This page follows a 67-residue minibinder against GTP cyclohydrolase I from a marine metagenome, the enzyme that opens folate biosynthesis from GTP. The sequence used may be one domain of the protein.

Target sequence: MIIEKNISIRSHCEHHMAPIIGFAHVAYIPSKKVVGLSKLARVVEAFSKRLQTQERLTMQIAKTIMDVLQPRGVAVTIDAIHHCMTNRGIKKERATTITNYFLGAFKEDLSFQNRYLRYINKD

Starting design: DPEREENELVLEDLLKAFSIVKGRLRRARRRGDEGAIRDAREWVRDVAAVARDFAREAGLEVELDVN

Predicted starting complex, target first:
Amino acid sequence: MIIEKNISIRSHCEHHMAPIIGFAHVAYIPSKKVVGLSKLARVVEAFSKRLQTQERLTMQIAKTIMDVLQPRGVAVTIDAIHHCMTNRGIKKERATTITNYFLGAFKEDLSFQNRYLRYINKD
Amino acid sequence: DPEREENELVLEDLLKAFSIVKGRLRRARRRGDEGAIRDAREWVRDVAAVARDFAREAGLEVELDVN
Repeated sequence: MIIEKNISIRSHCEHHMAPIIGFAHVAYIPSKKVVGLSKLARVVEAFSKRLQTQERLTMQIAKTIMDVLQPRGVAVTIDAIHHCMTNRGIKKERATTITNYFLGAFKEDLSFQNRYLRYINKD
Repeated sequence: DPEREENELVLEDLLKAFSIVKGRLRRARRRGDEGAIRDAREWVRDVAAVARDFAREAGLEVELDVN
């Protein structure tokens, strides 16, 4: 599997126009096509700039990679702070929201999911 | 110009994604599957918006038909 970690994302909450700031992690299992790492990050960033929910963003990235590269599987994780949710609390810590979307081999085989989750949780 | 060349390659992938979702909309219409038509139209609009925004920021021109 090919994994790109810590792709910076900046999006906006569709409800409050407040920033959603965090990271995307993307993995795919190549079949016929392999893409350069900067190009993959640029595609992710392009989707992240729209007003949308974090869950929909995660799904759209995964399905687009599946369509364009036709890999054996896709995994996408977004780990982001929603400023519209955190700005109401007067705490120094900021909670993150984590969303995952799995397609193909990652959806069908937990060994691929577990290997992926282990990799993205490494420092 | 490497930056412009990379922008054109990214846009090419976004346009490929648009072509794929347009194909889904055409097939859904031929089947008369109203649920699939609604879903595909939403996807066509979303992918078109992504491609248009990217092209605008990159100084590239696109023409996309979302209907």

The binder sat on the target with two helices. On helix 1, E6 hydrogen-bonded to target S38 and formed a salt bridge with R42, D13 paired with K39, and R24 paired with D67. On helix 2, E42 and D46 faced R56, W43 lay against Q60 and K63, V50 packed on A46, F47 and R50, and E57 paired with K49. The interface was therefore rich in charge pairs, with a smaller apolar share. Both the structures and the binding effects described here were computed, and none has been tested in the laboratory.

Each variant was compared with the template, meaning the best design up to that point.

## R24I with E42F

R24, on helix 1, formed a salt bridge with target D67. E42, on helix 2, did the same with R56 and also packed against it. The edits put an aliphatic side chain at 24 and an aromatic one at 42.

The variant was predicted to impair binding by a large margin, so the template stayed as it was. The model gave no reliable placement for the new side chains. Both edits removed a charge that had faced an opposite charge, which probably contributed, though their shares can't be separated.

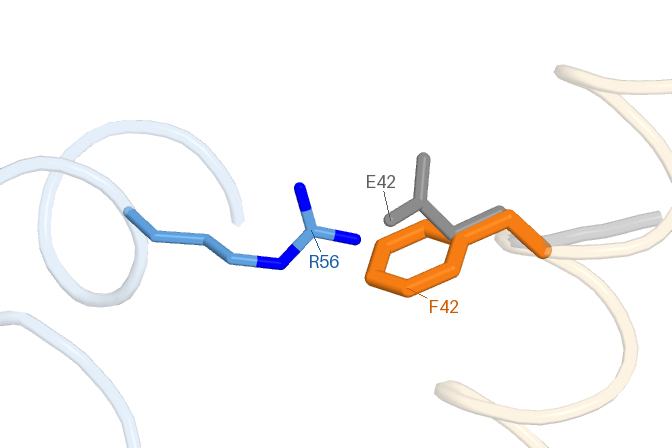
Close-up of E42F at target R56, with the variant laid onto the earlier design's pose, the old side chain in gray, the new one in orange and the target in blue. The close-ups each come from a single predicted structure, whose polar contacts are dashed; only those that persist from model to model count as bonds in the text.

## N7S with R24F

N7 hydrogen-bonded to target R42 from helix 1. R24 again started from its salt bridge with D67, this time changing to phenylalanine, while serine at 7 was a shorter polar replacement.

The calculation strongly disfavored this variant, and neither edit was kept. No dependable new contacts could be read from the model. An uncharged ring can't replace arginine's charge pairing with D67, a likely part of the loss.

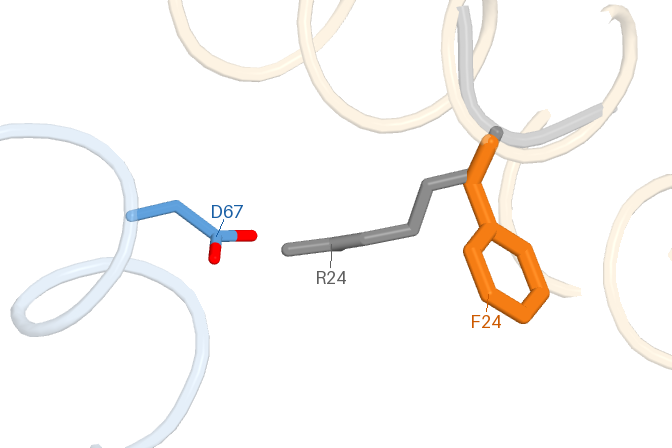
Close-up of R24F near target D67, with the variant laid onto the earlier design's pose.

## I20M with F54N

I20 packed on target D67 from helix 1, and F54 packed on R42 from helix 2. Methionine kept position 20 apolar but more flexible, whereas asparagine made position 54 polar and smaller.

By the model, the variant was less likely to bind than the template, which was retained. Its pose was too uncertain to show what replaced the old contacts. Losing the apolar surface of F54 may have mattered, but the pairing leaves that open.

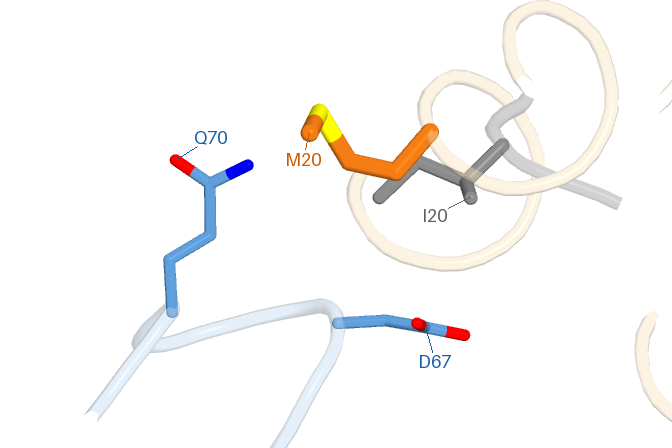
Close-up of I20M, with target D67 and Q70 drawn.

## V21T with V50S

V21, on helix 1, made only marginal contact with target D67. V50, on helix 2, was more involved, packing on A46, F47 and R50. Both edits exchanged a methyl group for a hydroxyl.

Binding was predicted to be much poorer, and the template was unchanged. The new contacts could not be assigned with any certainty. A plausible reason is that polar serine suited the apolar surface of A46 and F47 less well than valine had.

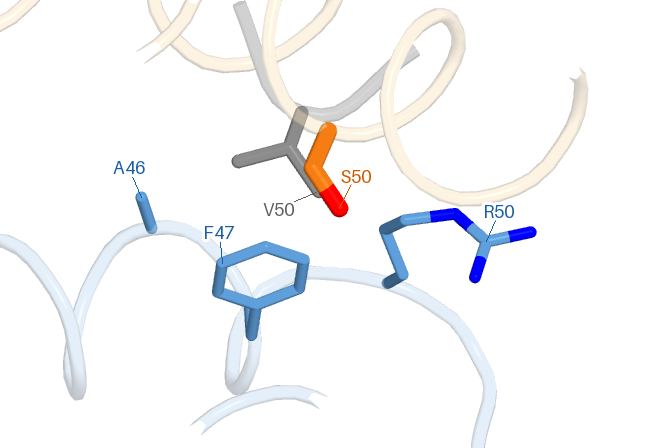
Close-up of V50S beside target A46, F47 and R50.

## L9F with D13N

L9 lightly touched target K39 from helix 1. One turn further along, D13 packed on K39 and V68 and formed a salt bridge with K39. The edits enlarged the apolar group at 9 and removed the charge at 13.

The calculation disfavored the variant heavily, leaving the template in place. The modeled placement was unreliable. Asparagine is close to aspartate in size but has no charge to pair with K39, so the lost salt bridge is a reasonable suspect.

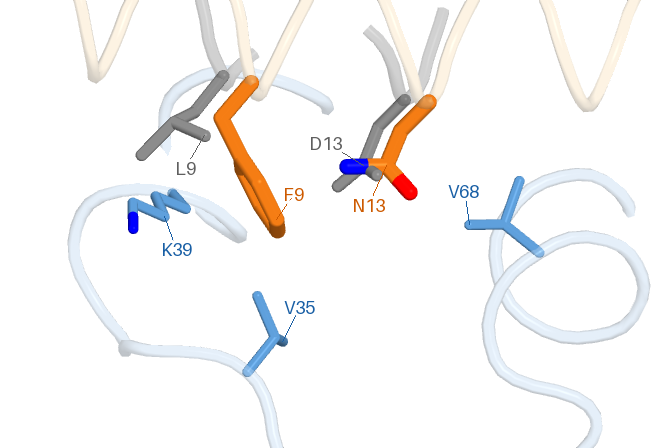
Close-up of D13N and L9F, with target V35, K39 and V68 drawn.

## R24S with E57D

R24 held its salt bridge with target D67, and E57, on helix 2, held one with K49. Serine removed the charge at 24. Aspartate kept the charge at 57 on a shorter side chain.

This variant, too, was less likely to bind, by the model, though the drop was not among the large ones. The template remained. No trustworthy contacts emerged for either new residue. The lost charge at 24 fits the result, and the shorter reach at 57 may have added to it.

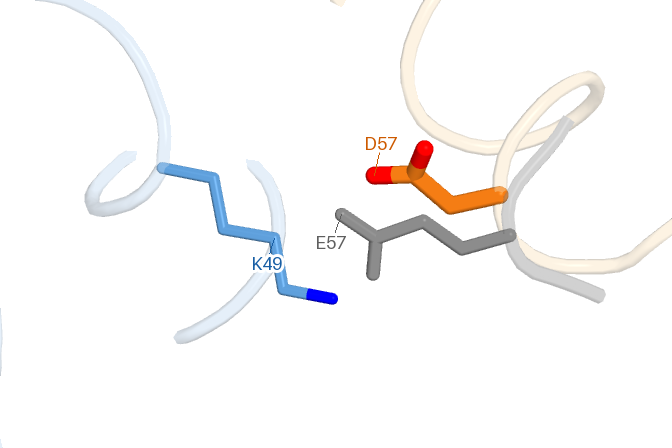
Close-up of E57D facing target K49.

## E42A with W43D

These neighbors sat on helix 2. E42 packed on and paired with target R56, while W43 packed on Q60 and K63. Alanine removed most of the side chain at 42, and aspartate replaced a large aromatic with a small charged group at 43.

Binding was predicted to suffer badly, and the edits were dropped. The model did not settle the new contacts. The variant gave up both a charge pair and a broad aromatic surface, either of which could have counted.

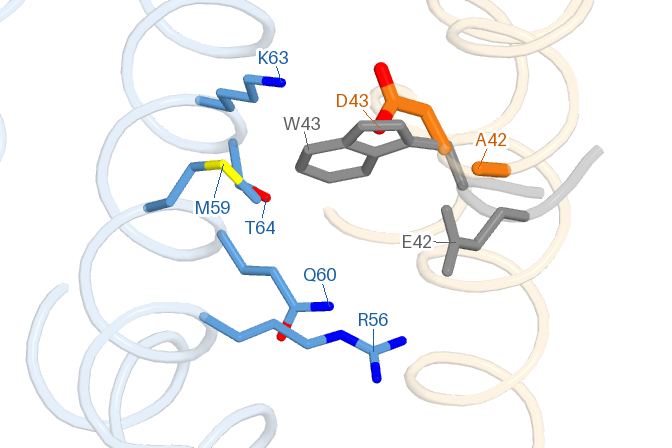
Close-up of W43D and E42A, with target R56, M59, Q60, K63 and T64 drawn.

## D13F with I20V

D13 packed on target K39 and V68 and paired with K39. I20, further along helix 1, packed on D67. Phenylalanine gave up the charge at 13 for a large apolar ring, and valine trimmed position 20 slightly.

The model favored this variant by a wide margin, and both edits were carried into the template. F13 packed on target V35, V43, V68 and L69, while V20 kept its contact with D67. Elsewhere, E6 now packed on R42, L14 on F47 and K16 on V68. The likely reason is that a large ring suited this apolar patch better than a charged group did, although I20V came along and was not tested alone.

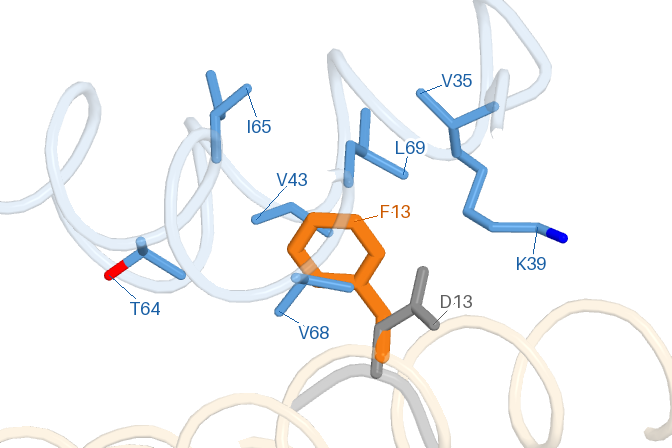
Close-up of D13F, with target V35, K39, V43, T64, I65, V68 and L69 drawn.

## F13V with E57W

F13 now filled the patch formed by target V35, V43, V68 and L69. E57 still paired with K49 from helix 2. Valine kept position 13 apolar but much smaller, and tryptophan replaced the charge at 57 with a bulky aromatic.

The calculation came out strongly against the variant, and the template kept F13 and E57. V13 reached only V43 and V68, while W57 packed on K49 without the salt bridge. W43 gained a hydrogen bond to D67 and F54 packed on A46, but E6 lost its hydrogen bond to S38, and E42 and D46 lost their salt bridges with R56. Valine was probably too small to cover the patch, with the lost charge pairs adding to the cost.

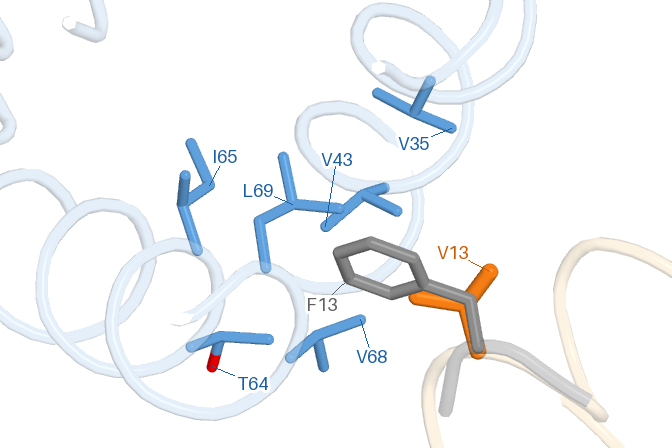
Close-up of F13V, with target V35, V43, T64, I65, V68 and L69 drawn.

## F13S with E42Y

F13 again started from its apolar patch, and E42 from its salt bridge with target R56. Serine was both small and polar, and tyrosine was large but uncharged.

The variant was far less likely to bind, by the model, and was set aside. Its new contacts were not resolved. Serine offers little apolar surface for the valines and leucine around position 13, and tyrosine can't supply glutamate's charge to R56.

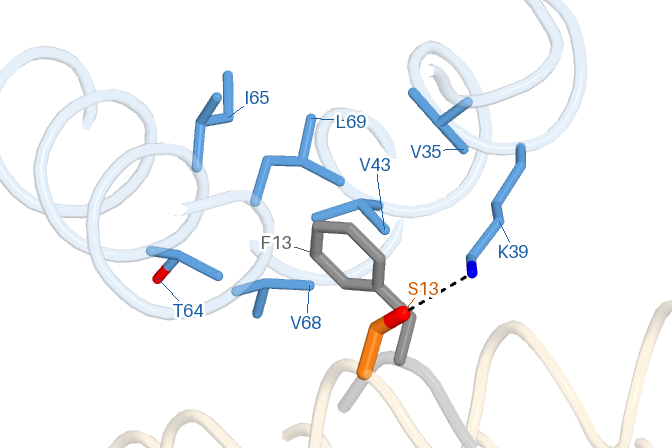
Close-up of F13S, with target V35, K39, V43, T64, I65, V68 and L69 drawn.

## E6L with F13N

E6 hydrogen-bonded to target S38 and both packed on and paired with R42. F13 packed on V35, V43, V68 and L69. The edits made position 6 apolar and position 13 polar.

A large loss of binding was predicted, so neither edit entered the template. The binder also took up a different pose: L6 packed on V35, K39 and V68, while N13 packed on A46, F47 and R50 and hydrogen-bonded to R50. The shift suggests that asparagine no longer held the apolar patch, but the effect of E6L can't be judged from this pairing.

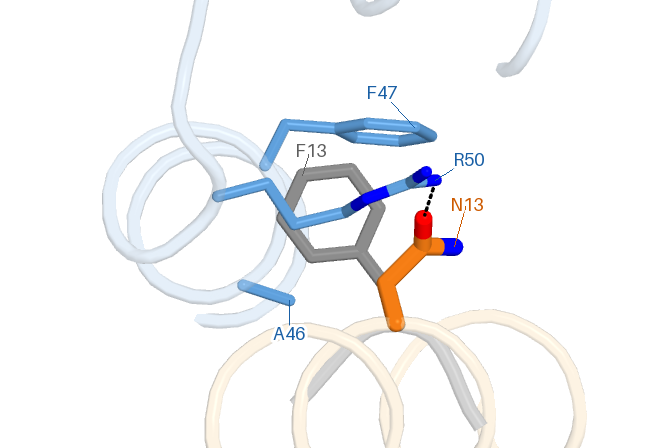
Close-up of F13N at target A46, F47 and R50, with the old binder laid onto the new pose.

## K16H with R24Y

K16, on helix 1, packed on target V68 but lay near K33, which carries the same charge. R24 kept its salt bridge with D67. Histidine usually carries less positive charge than lysine, and tyrosine carries none at normal pH.

Binding was predicted to be severely impaired, and the template was left alone. Neither new side chain had a well-defined position. Any relief from easing the repulsion at K33 was evidently not enough, and the lost partner for D67 may explain why.

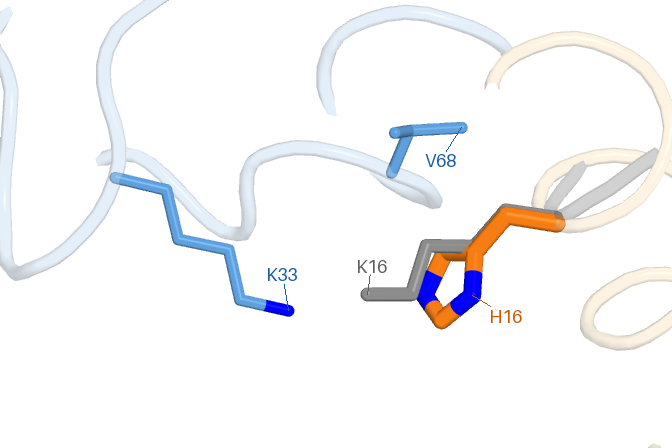
Close-up of K16H near target K33 and V68, with the variant laid onto the earlier design's pose.

## V21R with V50W

V21 lay at the edge of the interface near target D67, and V50 packed on A46, F47 and R50. Arginine added a positive charge at 21, and tryptophan greatly enlarged position 50.

The calculation disfavored the variant by a wide margin, and the template did not change. R21 did form a salt bridge with D67 and packed on it. W50, however, touched F47 and Q60 instead of A46 and R50, E6 stopped packing on R42, and F13 lost V35. Tryptophan was probably too bulky for the space valine had occupied, and the new charge pair did not make up for the changes.

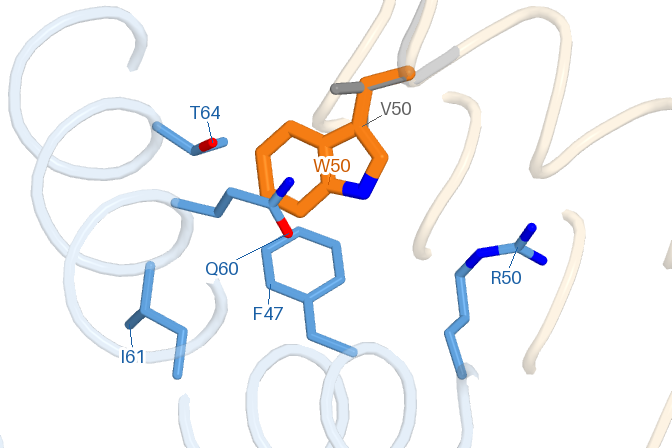
Close-up of V50W, with the old binder laid onto the new pose and target F47, R50, Q60, I61 and T64 drawn.

## L9E with W43F

L9 packed on target K39, whose salt bridge partner had gone when D13 became phenylalanine. W43 packed on Q60 and K63. Glutamate brought a negative charge to 9, and phenylalanine kept position 43 aromatic but smaller.

This variant was predicted to improve binding, and both edits joined the template. E9 packed on K39 and formed a salt bridge with it, and F43 kept the contacts with Q60 and K63. The restored charge pair at K39 is the clearest likely gain, though the share due to W43F is unknown.

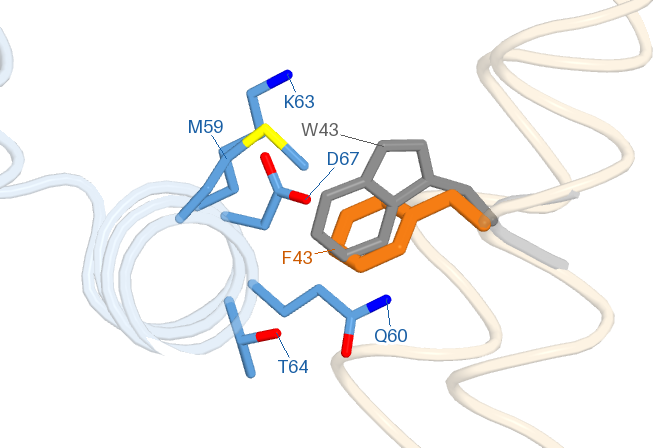
Close-up of W43F, with target M59, Q60, K63, T64 and D67 drawn.

## L14F with F43L

L14, on helix 1, lay close to target V43 and F47 with little contact. F43 packed on Q60 and K63. One edit added a ring at 14, and the other removed the ring at 43.

The model rated the variant less likely to bind, and the template was kept. F14 packed on V43, A46 and F47, and F13 gained T64 and I65, yet L43 held no lasting contact with the target. The lost packing at 43 may have outweighed the gains around 14.

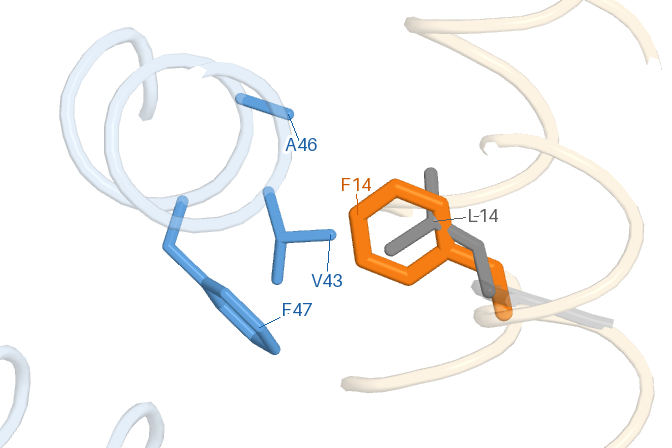
Close-up of L14F beside target V43, A46 and F47.

## E6L with F13E

E6 hydrogen-bonded to target S38 and paired with R42, and F13 sat in its apolar patch. Leucine removed the charge at 6, while glutamate placed one at 13.

Binding was predicted to be far weaker, and the edits were not adopted. The model could not place the variant dependably. A charged group among V35, V43, V68 and L69 is a likely problem, which again leaves E6L without a fair test.

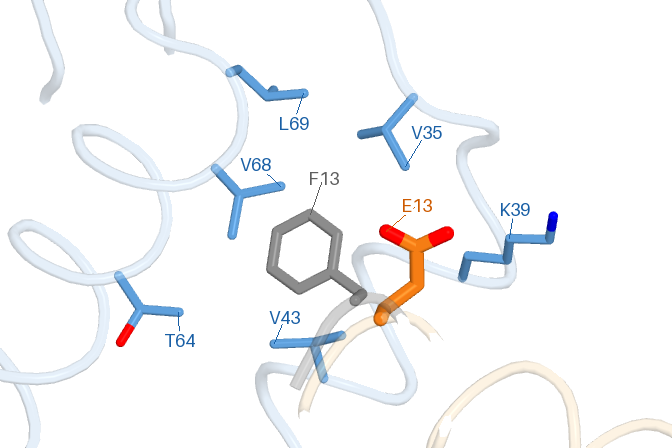
Close-up of F13E, with target V35, K39, V43, T64, V68 and L69 drawn.

## E9K with V50M

E9 packed on and paired with target K39, and V50 packed on A46, F47 and R50. Lysine reversed the charge at 9, and methionine made position 50 longer and more flexible.

The variant was strongly disfavored by the calculation, and the template stood. No clear set of new contacts was available. Lysine facing K39 would replace attraction with repulsion, a probable cause, while the part played by V50M remains unclear.

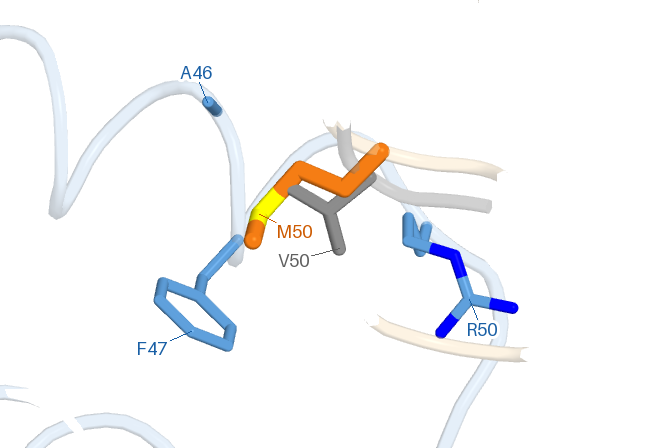
Close-up of V50M, with target A46, F47 and R50 drawn.

## E6M with V21A

E6 hydrogen-bonded to target S38 and paired with R42. V21 made slight contact with D67. Methionine exchanged the charge at 6 for a long apolar side chain, and alanine shortened position 21.

The model favored the variant over the template, and both edits were taken up. M6 packed on K39 and R42, F13 gained T64, and A21 had no lasting contact. There were losses too: N7 no longer hydrogen-bonded to R42, V10 no longer packed on K39, and F54 no longer packed on R42. Methionine may have covered the carbon-rich parts of K39 and R42 well, but the contacts don't fully explain the gain.

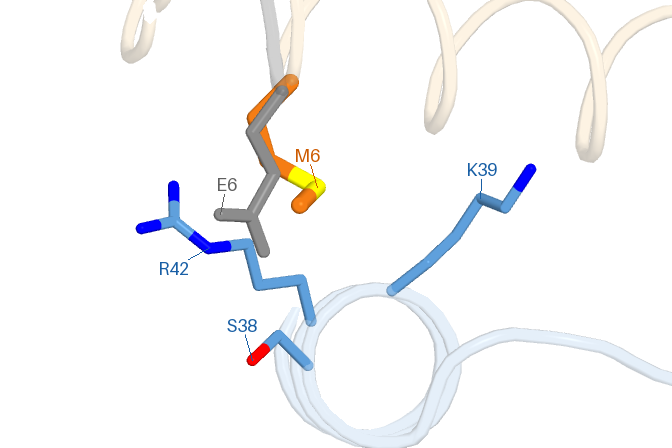
Close-up of E6M, with target S38, K39 and R42 drawn.

## The final design

The last template was the best design overall, predicted to bind far better than the starting one. It carried E6M, L9E, D13F, I20V, V21A and W43F.

Final design: DPEREMNEEVLEFLLKAFSVAKGRLRRARRRGDEGAIRDAREFVRDVAAVARDFAREAGLEVELDVN

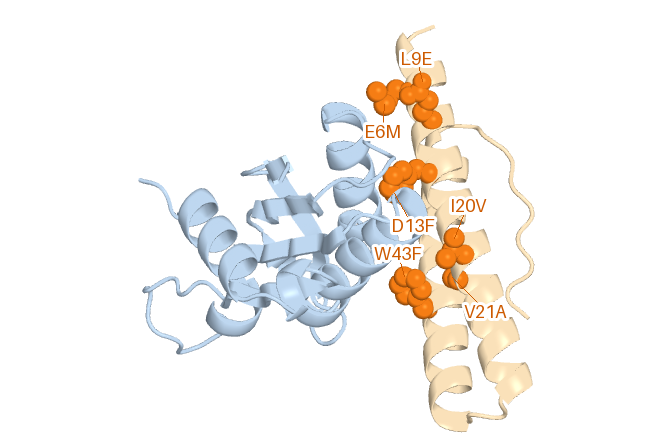
The whole final complex, with the target in pale blue, the binder in pale orange and the side chains that differ from the start shown as orange spheres.

## What this target wants from a binder

The predictions favor a large aromatic at position 13, against the target's V35, V43, T64, V68 and L69. Phenylalanine was the one residue there that did well. Valine, serine, asparagine and glutamate all came with large predicted losses, though always beside a second edit.

Around that patch, the predictions favor charges that answer the target's own. Position 9 suits a negative side chain facing K39, and lysine there is best avoided. Position 24 suits arginine facing D67, since every uncharged replacement appeared in a disfavored variant. Position 57 suits glutamate facing K49. Keeping E42 near R56 also looks prudent, although its salt bridge is not a firm feature of the final interface.

On helix 2, an aromatic at 43 fits Q60 and K63, with phenylalanine an acceptable replacement for tryptophan. Aspartate and leucine there accompanied poorer predictions. Valine at 50 suits A46, F47 and R50, while serine, tryptophan and methionine all appeared in strongly disfavored variants.

Position 6 is less settled. Methionine came with a predicted gain, but alongside V21A, and leucine was tried only with damaging-looking changes at 13. In general, the predictions favor filling the apolar patch with a ring, matching the charges around it, and avoiding small or polar groups where the target is apolar.